Researcher: A phenylalanine on a strand of the penicillinase repressor sits at the heart of the site this nanobody is designed against. Numbering is sequential along each chain.

Target: MNKTENITDSEIIVMKVIWKKERCTAAKIIAEVSKNSDWHFRTIKTLLRNLVKKEVVGYDIDEHDSRIYHYFPLISEEDYLRQERENFTDLYYDGNVGAVVAGFLKDTKLSKYELQDLKRILNNCLGGEKSKNE

Starting nanobody: EVQLVESGGGLVQPGRSLTLSCAASGFTVSSAVMGWYRQAPGKQRELVAAIGRGGATYADSVKGRFTISRDNAKNSIYLQMNSLRPEDTALYYCARGPGGPDGRGKTYWGQGTQVTVSS

The two are predicted to dock like this:
Amino acid sequence: MNKTENITDSEIIVMKVIWKKERCTAAKIIAEVSKNSDWHFRTIKTLLRNLVKKEVVGYDIDEHDSRIYHYFPLISEEDYLRQERENFTDLYYDGNVGAVVAGFLKDTKLSKYELQDLKRILNNCLGGEKSKNE
Amino acid sequence: EVQLVESGGGLVQPGRSLTLSCAASGFTVSSAVMGWYRQAPGKQRELVAAIGRGGATYADSVKGRFTISRDNAKNSIYLQMNSLRPEDTALYYCARGPGGPDGRGKTYWGQGTQVTVSS
Repeated sequence: MNKTENITDSEIIVMKVIWKKERCTAAKIIAEVSKNSDWHFRTIKTLLRNLVKKEVVGYDIDEHDSRIYHYFPLISEEDYLRQERENFTDLYYDGNVGAVVAGFLKDTKLSKYELQDLKRILNNCLGGEKSKNE
Repeated sequence: EVQLVESGGGLVQPGRSLTLSCAASGFTVSSAVMGWYRQAPGKQRELVAAIGRGGATYADSVKGRFTISRDNAKNSIYLQMNSLRPEDTALYYCARGPGGPDGRGKTYWGQGTQVTVSS
């Protein structure tokens, strides 16, 4: 993700459909987005065009009907979310991941089970992970 | 005068690796969405991998085995193909996708390079 071409809040709604389908037509994208929004299809097509312009979505043309485009993501959801976490951490917490986690824990009411899961995750990282410095 | 020239195909045994290369001219690879497609006899051409400014994507059948990359200094893209299987046998094409910086709305294709995986 470069600093001049962020995916907007509206665009991420379209992008999530493309990540889920992995390869889909504009008609399928419109149908899926319309399940949870009242947007006109023209708005959805504009958002899709913007994602293509930003090169986070690619497409190819159907072998049998040149009017049908098949869209696919050019960044995985995992990579995008990792980049977003890194950008947020760097911008607001000076790269301090521990401070980010601490901030979420202060403001989030986690259930007993969620807290136990977090403790288990932390323990696994400390007990089972080797150093990556070499 | 967009040109794409593939190389690196050949006959290999299953489990081996190959690297395909695509040298581009008439545009810069960093300014376009680039891809590798393949077509086996009697099958439709399918996307294998694509790369743009936003990242790279792969067909499910090749995830974890193939890696697409760019070398802007050589104006080339590559496909590293590891753990090859007989099902990967196909004619592999380099492509510049539609909607590049010149805005022409046309896909440009190379001639293709044959990859054959056989024991």

What forms the interface?

Modeller: The structures are computed, and every verdict on binding is predicted from them rather than measured. That residue, target Phe72, meets binder Leu47, Ala50 and Thr57. Nearby, binder Arg53 pairs with target Glu55. Each step is compared with the baseline, the best design so far.

Researcher: What does Gly55 to Gln do in CDR2?

Modeller: It ranks worse. Glycine only grazes target Leu74, and with glutamine the nanobody has no reliable placement. The loop may need glycine's small size or backbone freedom.

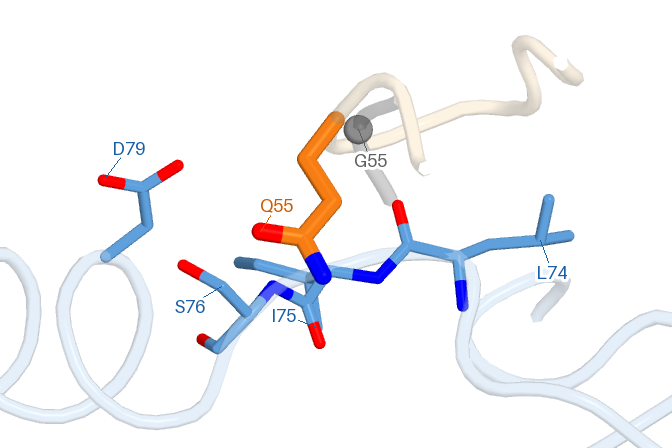
Gly55 to Gln overlaid on the earlier pose, with the old residue gray, the new orange, and target residues including Leu74 and Asp79 blue. These views use one predicted model apiece and draw its polar contacts as dashes; the text counts only contacts that most of the models share.

Researcher: And Arg53 to Asp, in the same loop?

Modeller: Worse as well. Arginine forms salt bridges with target Glu5 and Glu55 and hydrogen-bonds to the backbone of target Lys53. The variant's pose is uncertain, but aspartate plausibly repels those glutamates.

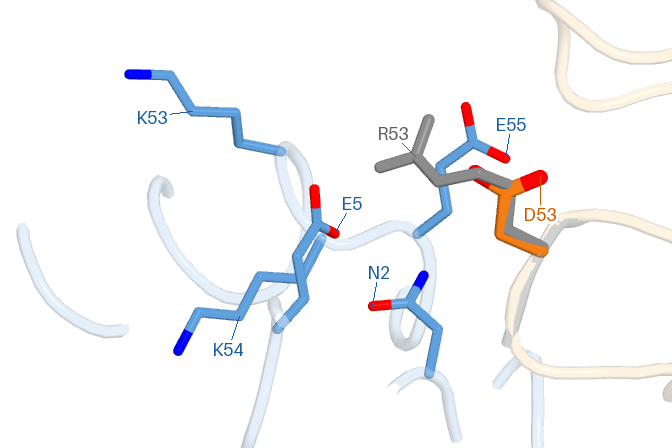
Arg53 to Asp overlaid on the earlier pose, near target Glu5, Lys53 and Glu55.

Researcher: What about Val33 to Leu in CDR1, with Ala50 to Tyr in CDR2?

Modeller: The pair ranks worse. Valine rests against target Glu55 and Leu74, and alanine against Phe72. No dependable pose emerges with the larger residues, perhaps through crowding, though neither can be blamed alone.

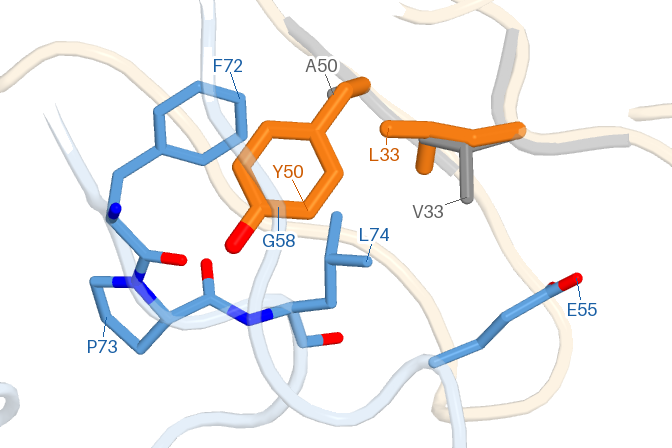
Val33 to Leu and Ala50 to Tyr overlaid on the earlier pose, near target Glu55, Phe72 and Leu74.

Researcher: How does Thr57 to Val fare in CDR2?

Modeller: It ranks worse than the baseline. Threonine lies against target Phe72, Pro73 and Leu74, hydrogen-bonding to the Pro73 backbone. Valine may give up that bond without adding compensating surface, but its placement is unresolved.

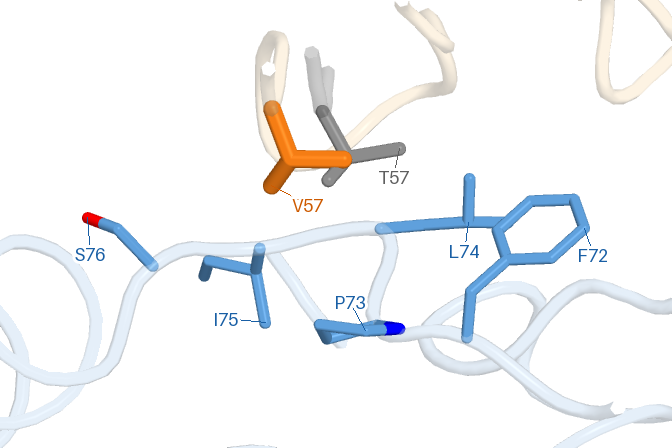
Thr57 to Val beside target Phe72, Pro73 and Leu74.

Researcher: And Arg53 to His?

Modeller: The ranking is worse, with no trustworthy pose. Histidine's mostly neutral ring probably cannot reproduce arginine's salt bridges to the target glutamates, which this baseline may depend on.

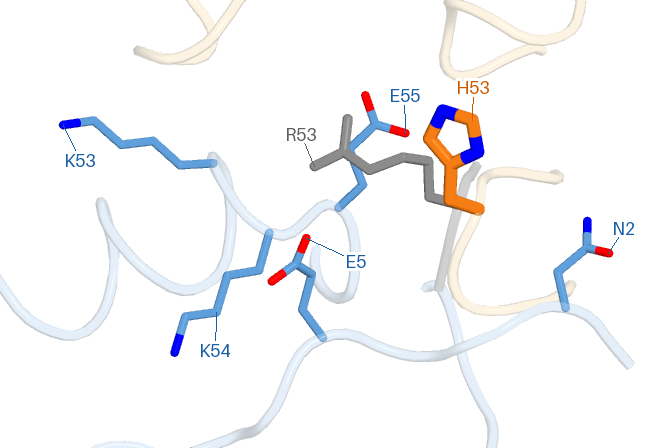
Arg53 to His beside target Glu5, Lys53 and Glu55.

Researcher: What follows from Ala32 to Leu in CDR1?

Modeller: A worse ranking. Alanine only brushes target Glu55, and the leucine variant cannot be placed reliably, so the contacts leave the cause open.

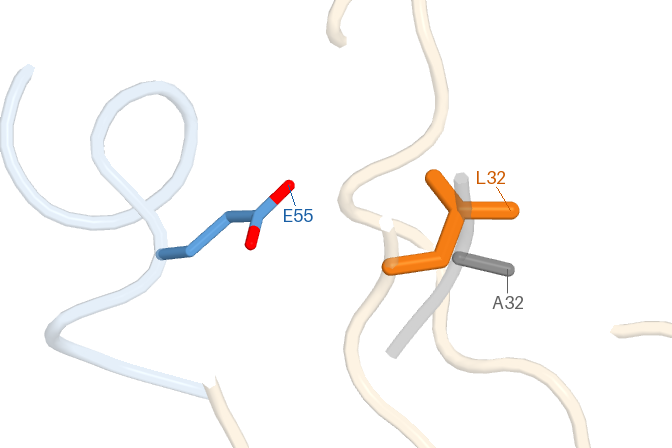
Ala32 to Leu beside target Glu55.

Researcher: How about Ile51 to Trp in CDR2?

Modeller: That ranks worse too. Isoleucine hardly reaches target Leu74, and tryptophan leaves the pose in doubt. Its bulk might disturb the nanobody's own packing.

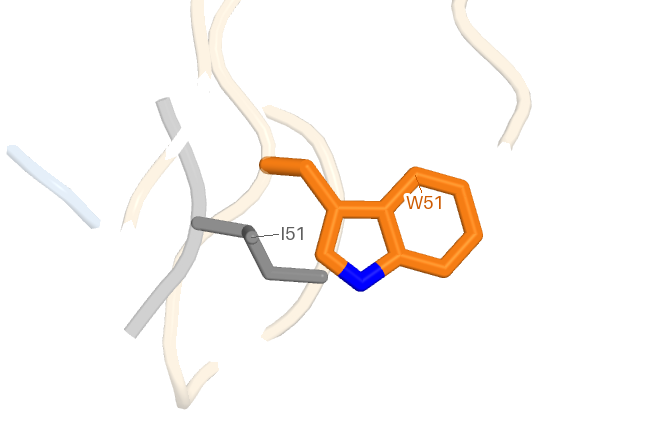
Ile51 to Trp, with no target residue close enough to draw.

Researcher: And Gly55 to Met?

Modeller: It comes out worse. Glycine's faint contact with target Leu74 gives way to an unsettled pose. With polar and hydrophobic replacements both losing, having a side chain here may itself be the problem.

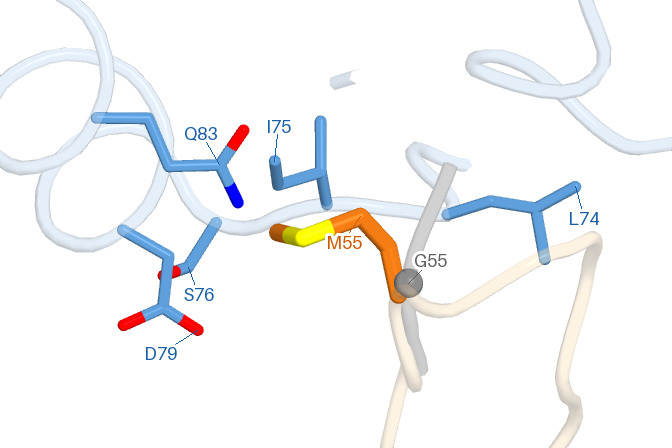
Gly55 to Met overlaid on the earlier pose, near target Leu74, Ile75 and Asp79.

Researcher: What does Thr57 to Tyr do?

Modeller: It ranks far better and becomes the baseline. Tyrosine keeps the contacts with target Phe72, Pro73 and Leu74 but loses the hydrogen bond to Pro73. A broad aromatic ring on this nonpolar patch apparently more than repays that loss, as small valine could not.

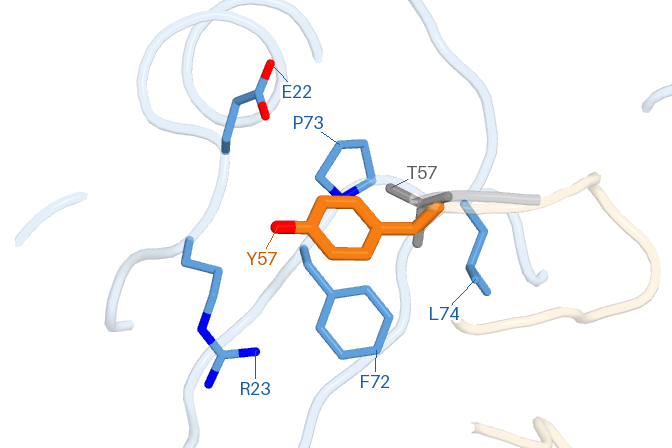
Thr57 to Tyr beside target Phe72, Pro73 and Leu74.

Researcher: What about Tyr57 to Phe, with Gly97 to Leu in CDR3?

Modeller: Together they rank better, and both carry forward. The ring stays on target Phe72 and Pro73, trading Leu74 for Glu22. Leucine reaches target Phe72, where glycine had no lasting contact. Elsewhere, binder Gln44 gains a hydrogen bond to target His64, while binder Arg53 and Gly54 lose theirs to the target backbone at Lys53 and Glu55. Fuller burial of Phe72 may explain the gain, but this step does not separate the substitutions.

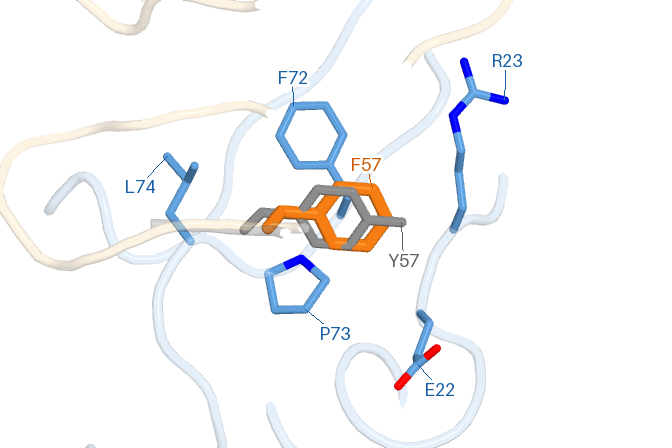
Tyr57 to Phe beside target Glu22, Phe72 and Pro73.

Researcher: And Gly54 to Leu in CDR2?

Modeller: This ranks better and joins the baseline. Glycine merely skims the target, whereas leucine nestles against its Asn2, Lys3, Thr4 and Glu55. Binder Arg53 also gains a hydrogen bond to the target's Lys3 backbone. Even polar residues offer carbon surface, and leucine probably fills space between these loops.

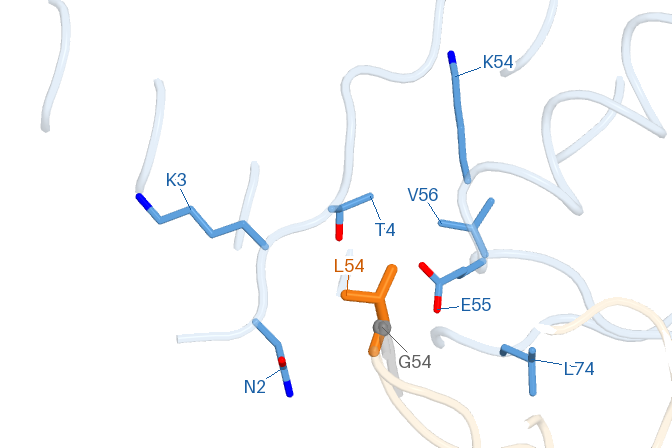
Gly54 to Leu among target Asn2, Lys3, Thr4 and Glu55.

Researcher: How do Gly55 to Lys and Phe57 to Trp fare together?

Modeller: They rank worse. Lysine keeps the backbone hydrogen bond with target Leu74 and adds a salt bridge to Asp79. Tryptophan retains target Phe72 and Pro73, meets Arg23 and hydrogen-bonds to Glu22. Binder Leu54, however, loses contact with target Glu55. The added contacts do not explain the decline; loop strain is possible, and neither substitution is isolated.

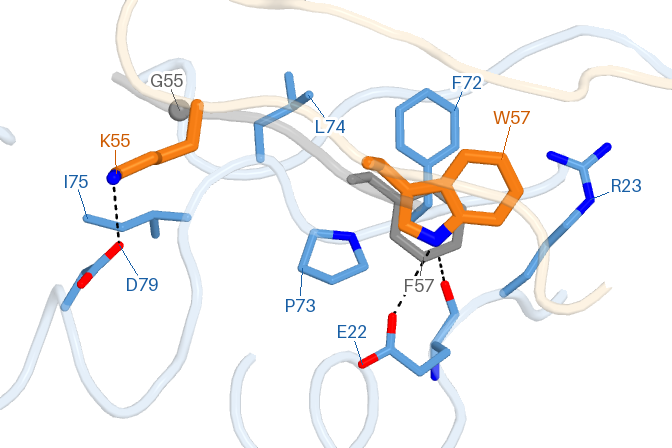
Gly55 to Lys and Phe57 to Trp near target Glu22, Phe72, Leu74 and Asp79.

Researcher: What about Arg53 to Ser with Leu54 to Thr?

Modeller: The ranking is about level, so the baseline stays. Serine replaces the salt bridge to target Glu55 with a hydrogen bond and lies against Asn2. Threonine keeps leucine's contacts with target Thr4 and Glu55, loses Asn2 and Lys3, and bonds to the Glu55 backbone. New polar contacts may offset the losses.

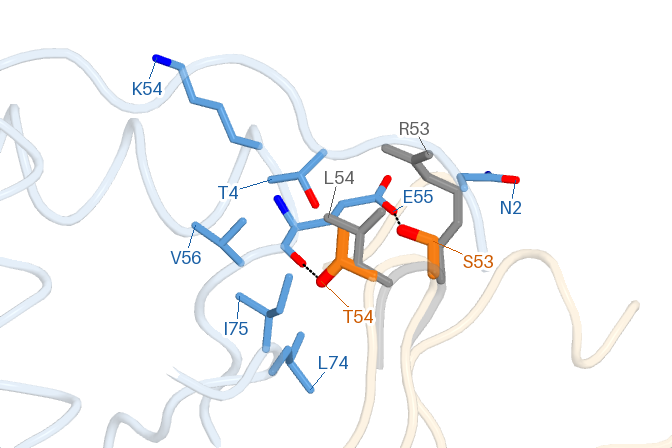
Arg53 to Ser and Leu54 to Thr near target Asn2, Thr4 and Glu55.

Researcher: And Gly99 to Phe in CDR3?

Modeller: It ranks about the same and is not kept. Like glycine, phenylalanine scarcely meets target Tyr59, so its ring seems to add little. Binder Gly100 and Pro101 gain contacts with target Tyr59 and Arg49 respectively, while binder Arg53 loses its bond to target Lys3.

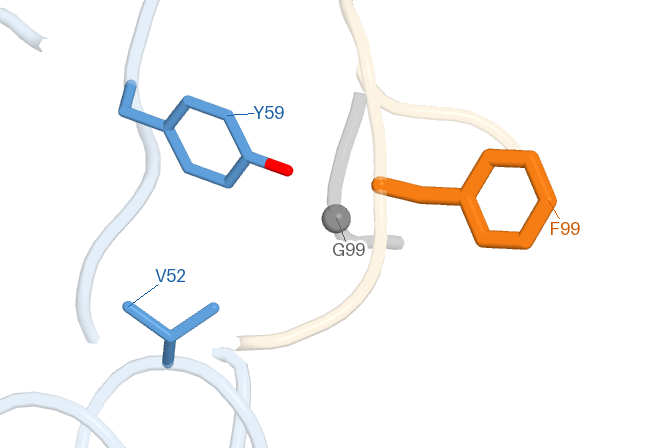
Gly99 to Phe near target Val52 and Tyr59.

Researcher: What does Arg53 to Ser do alone?

Modeller: The ranking hardly moves, and arginine stays. Serine keeps the backbone hydrogen bond to target Asn2, loses the bond to Lys3 and hydrogen-bonds to Glu55, while binder Leu54 picks up target Val56. The salt bridge appears dispensable in this baseline. Aspartate and histidine belong to the starting background, so they are not directly comparable.

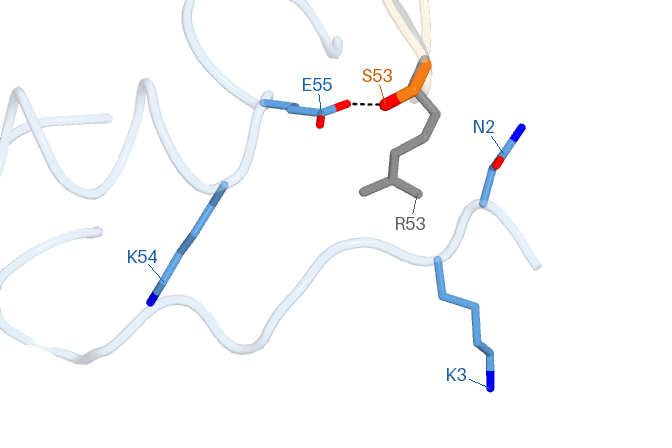
Arg53 to Ser beside target Asn2, Lys3 and Glu55.

Researcher: And Phe57 back to Tyr?

Modeller: Essentially a tie, so phenylalanine remains. Both rings contact target Glu22, Phe72 and Pro73. The hydroxyl seems unimportant, which points to binder Leu97 as the likelier source of the earlier paired gain.

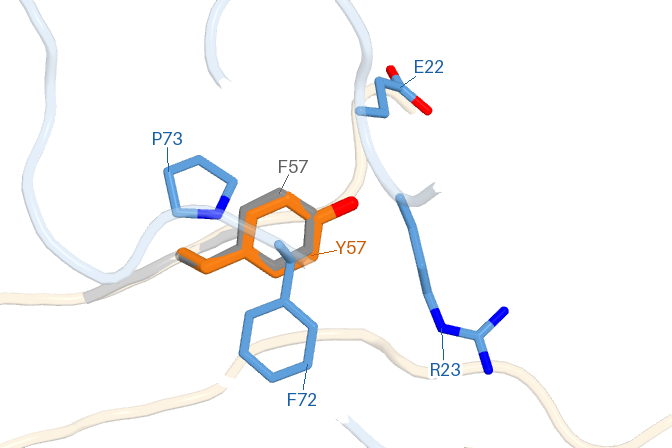
Phe57 to Tyr beside target Glu22, Phe72 and Pro73.

Researcher: How about Tyr58 to Ser in CDR2?

Modeller: It ranks much the same and is not carried forward. Tyrosine makes no persistent target contact and serine only grazes target Glu22, consistent with a peripheral position.

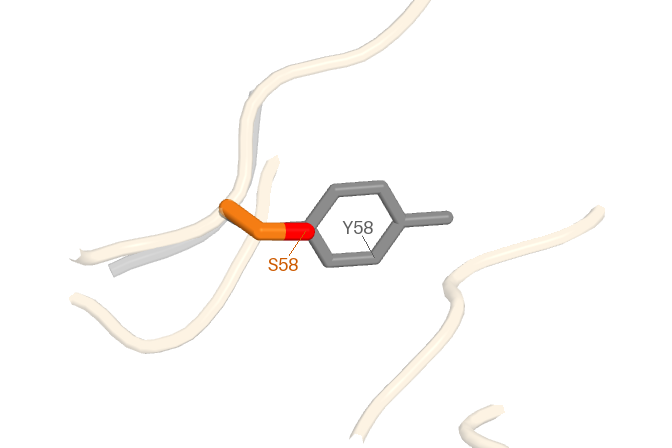
Tyr58 to Ser, with no target residue close enough to draw.

Researcher: Which design ranks best overall?

Modeller: The one combining Gly54 to Leu, Thr57 to Phe and Gly97 to Leu. It ranks far better than the start, and its interface is predicted with confidence.

Final nanobody: EVQLVESGGGLVQPGRSLTLSCAASGFTVSSAVMGWYRQAPGKQRELVAAIGRLGAFYADSVKGRFTISRDNAKNSIYLQMNSLRPEDTALYYCARLPGGPDGRGKTYWGQGTQVTVSS

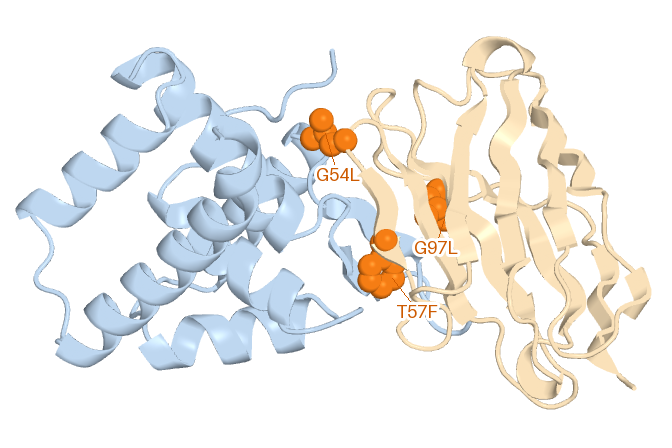
The whole final complex, with the target pale blue, the binder pale orange and the side chains that differ from the start as orange spheres.

Researcher: So what does this target want from a binder?

Modeller: The predictions favor nonpolar cover over target Phe72 and Pro73: phenylalanine or tyrosine at binder position 57, with Leu47, Ala50 and Leu97 also against Phe72. Beside target Glu55 and the amino terminus, they favor binder Leu54 with arginine or serine at 53, though serine paired with Thr54 does about as well. The binder backbone at 55 and 56 hydrogen-bonds to target Leu74, and framework Tyr37 and Gln44 bond to target Asp60 and His64.

On the binder, they favor keeping glycine at 55 and avoiding aspartate or histidine at 53, valine at 57, leucine at 32, tryptophan at 51, and the pairs Leu33 with Tyr50 and Lys55 with Trp57. Extra bulk is predicted to help where it can settle against the target, but added contacts alone do not ensure a better ranking.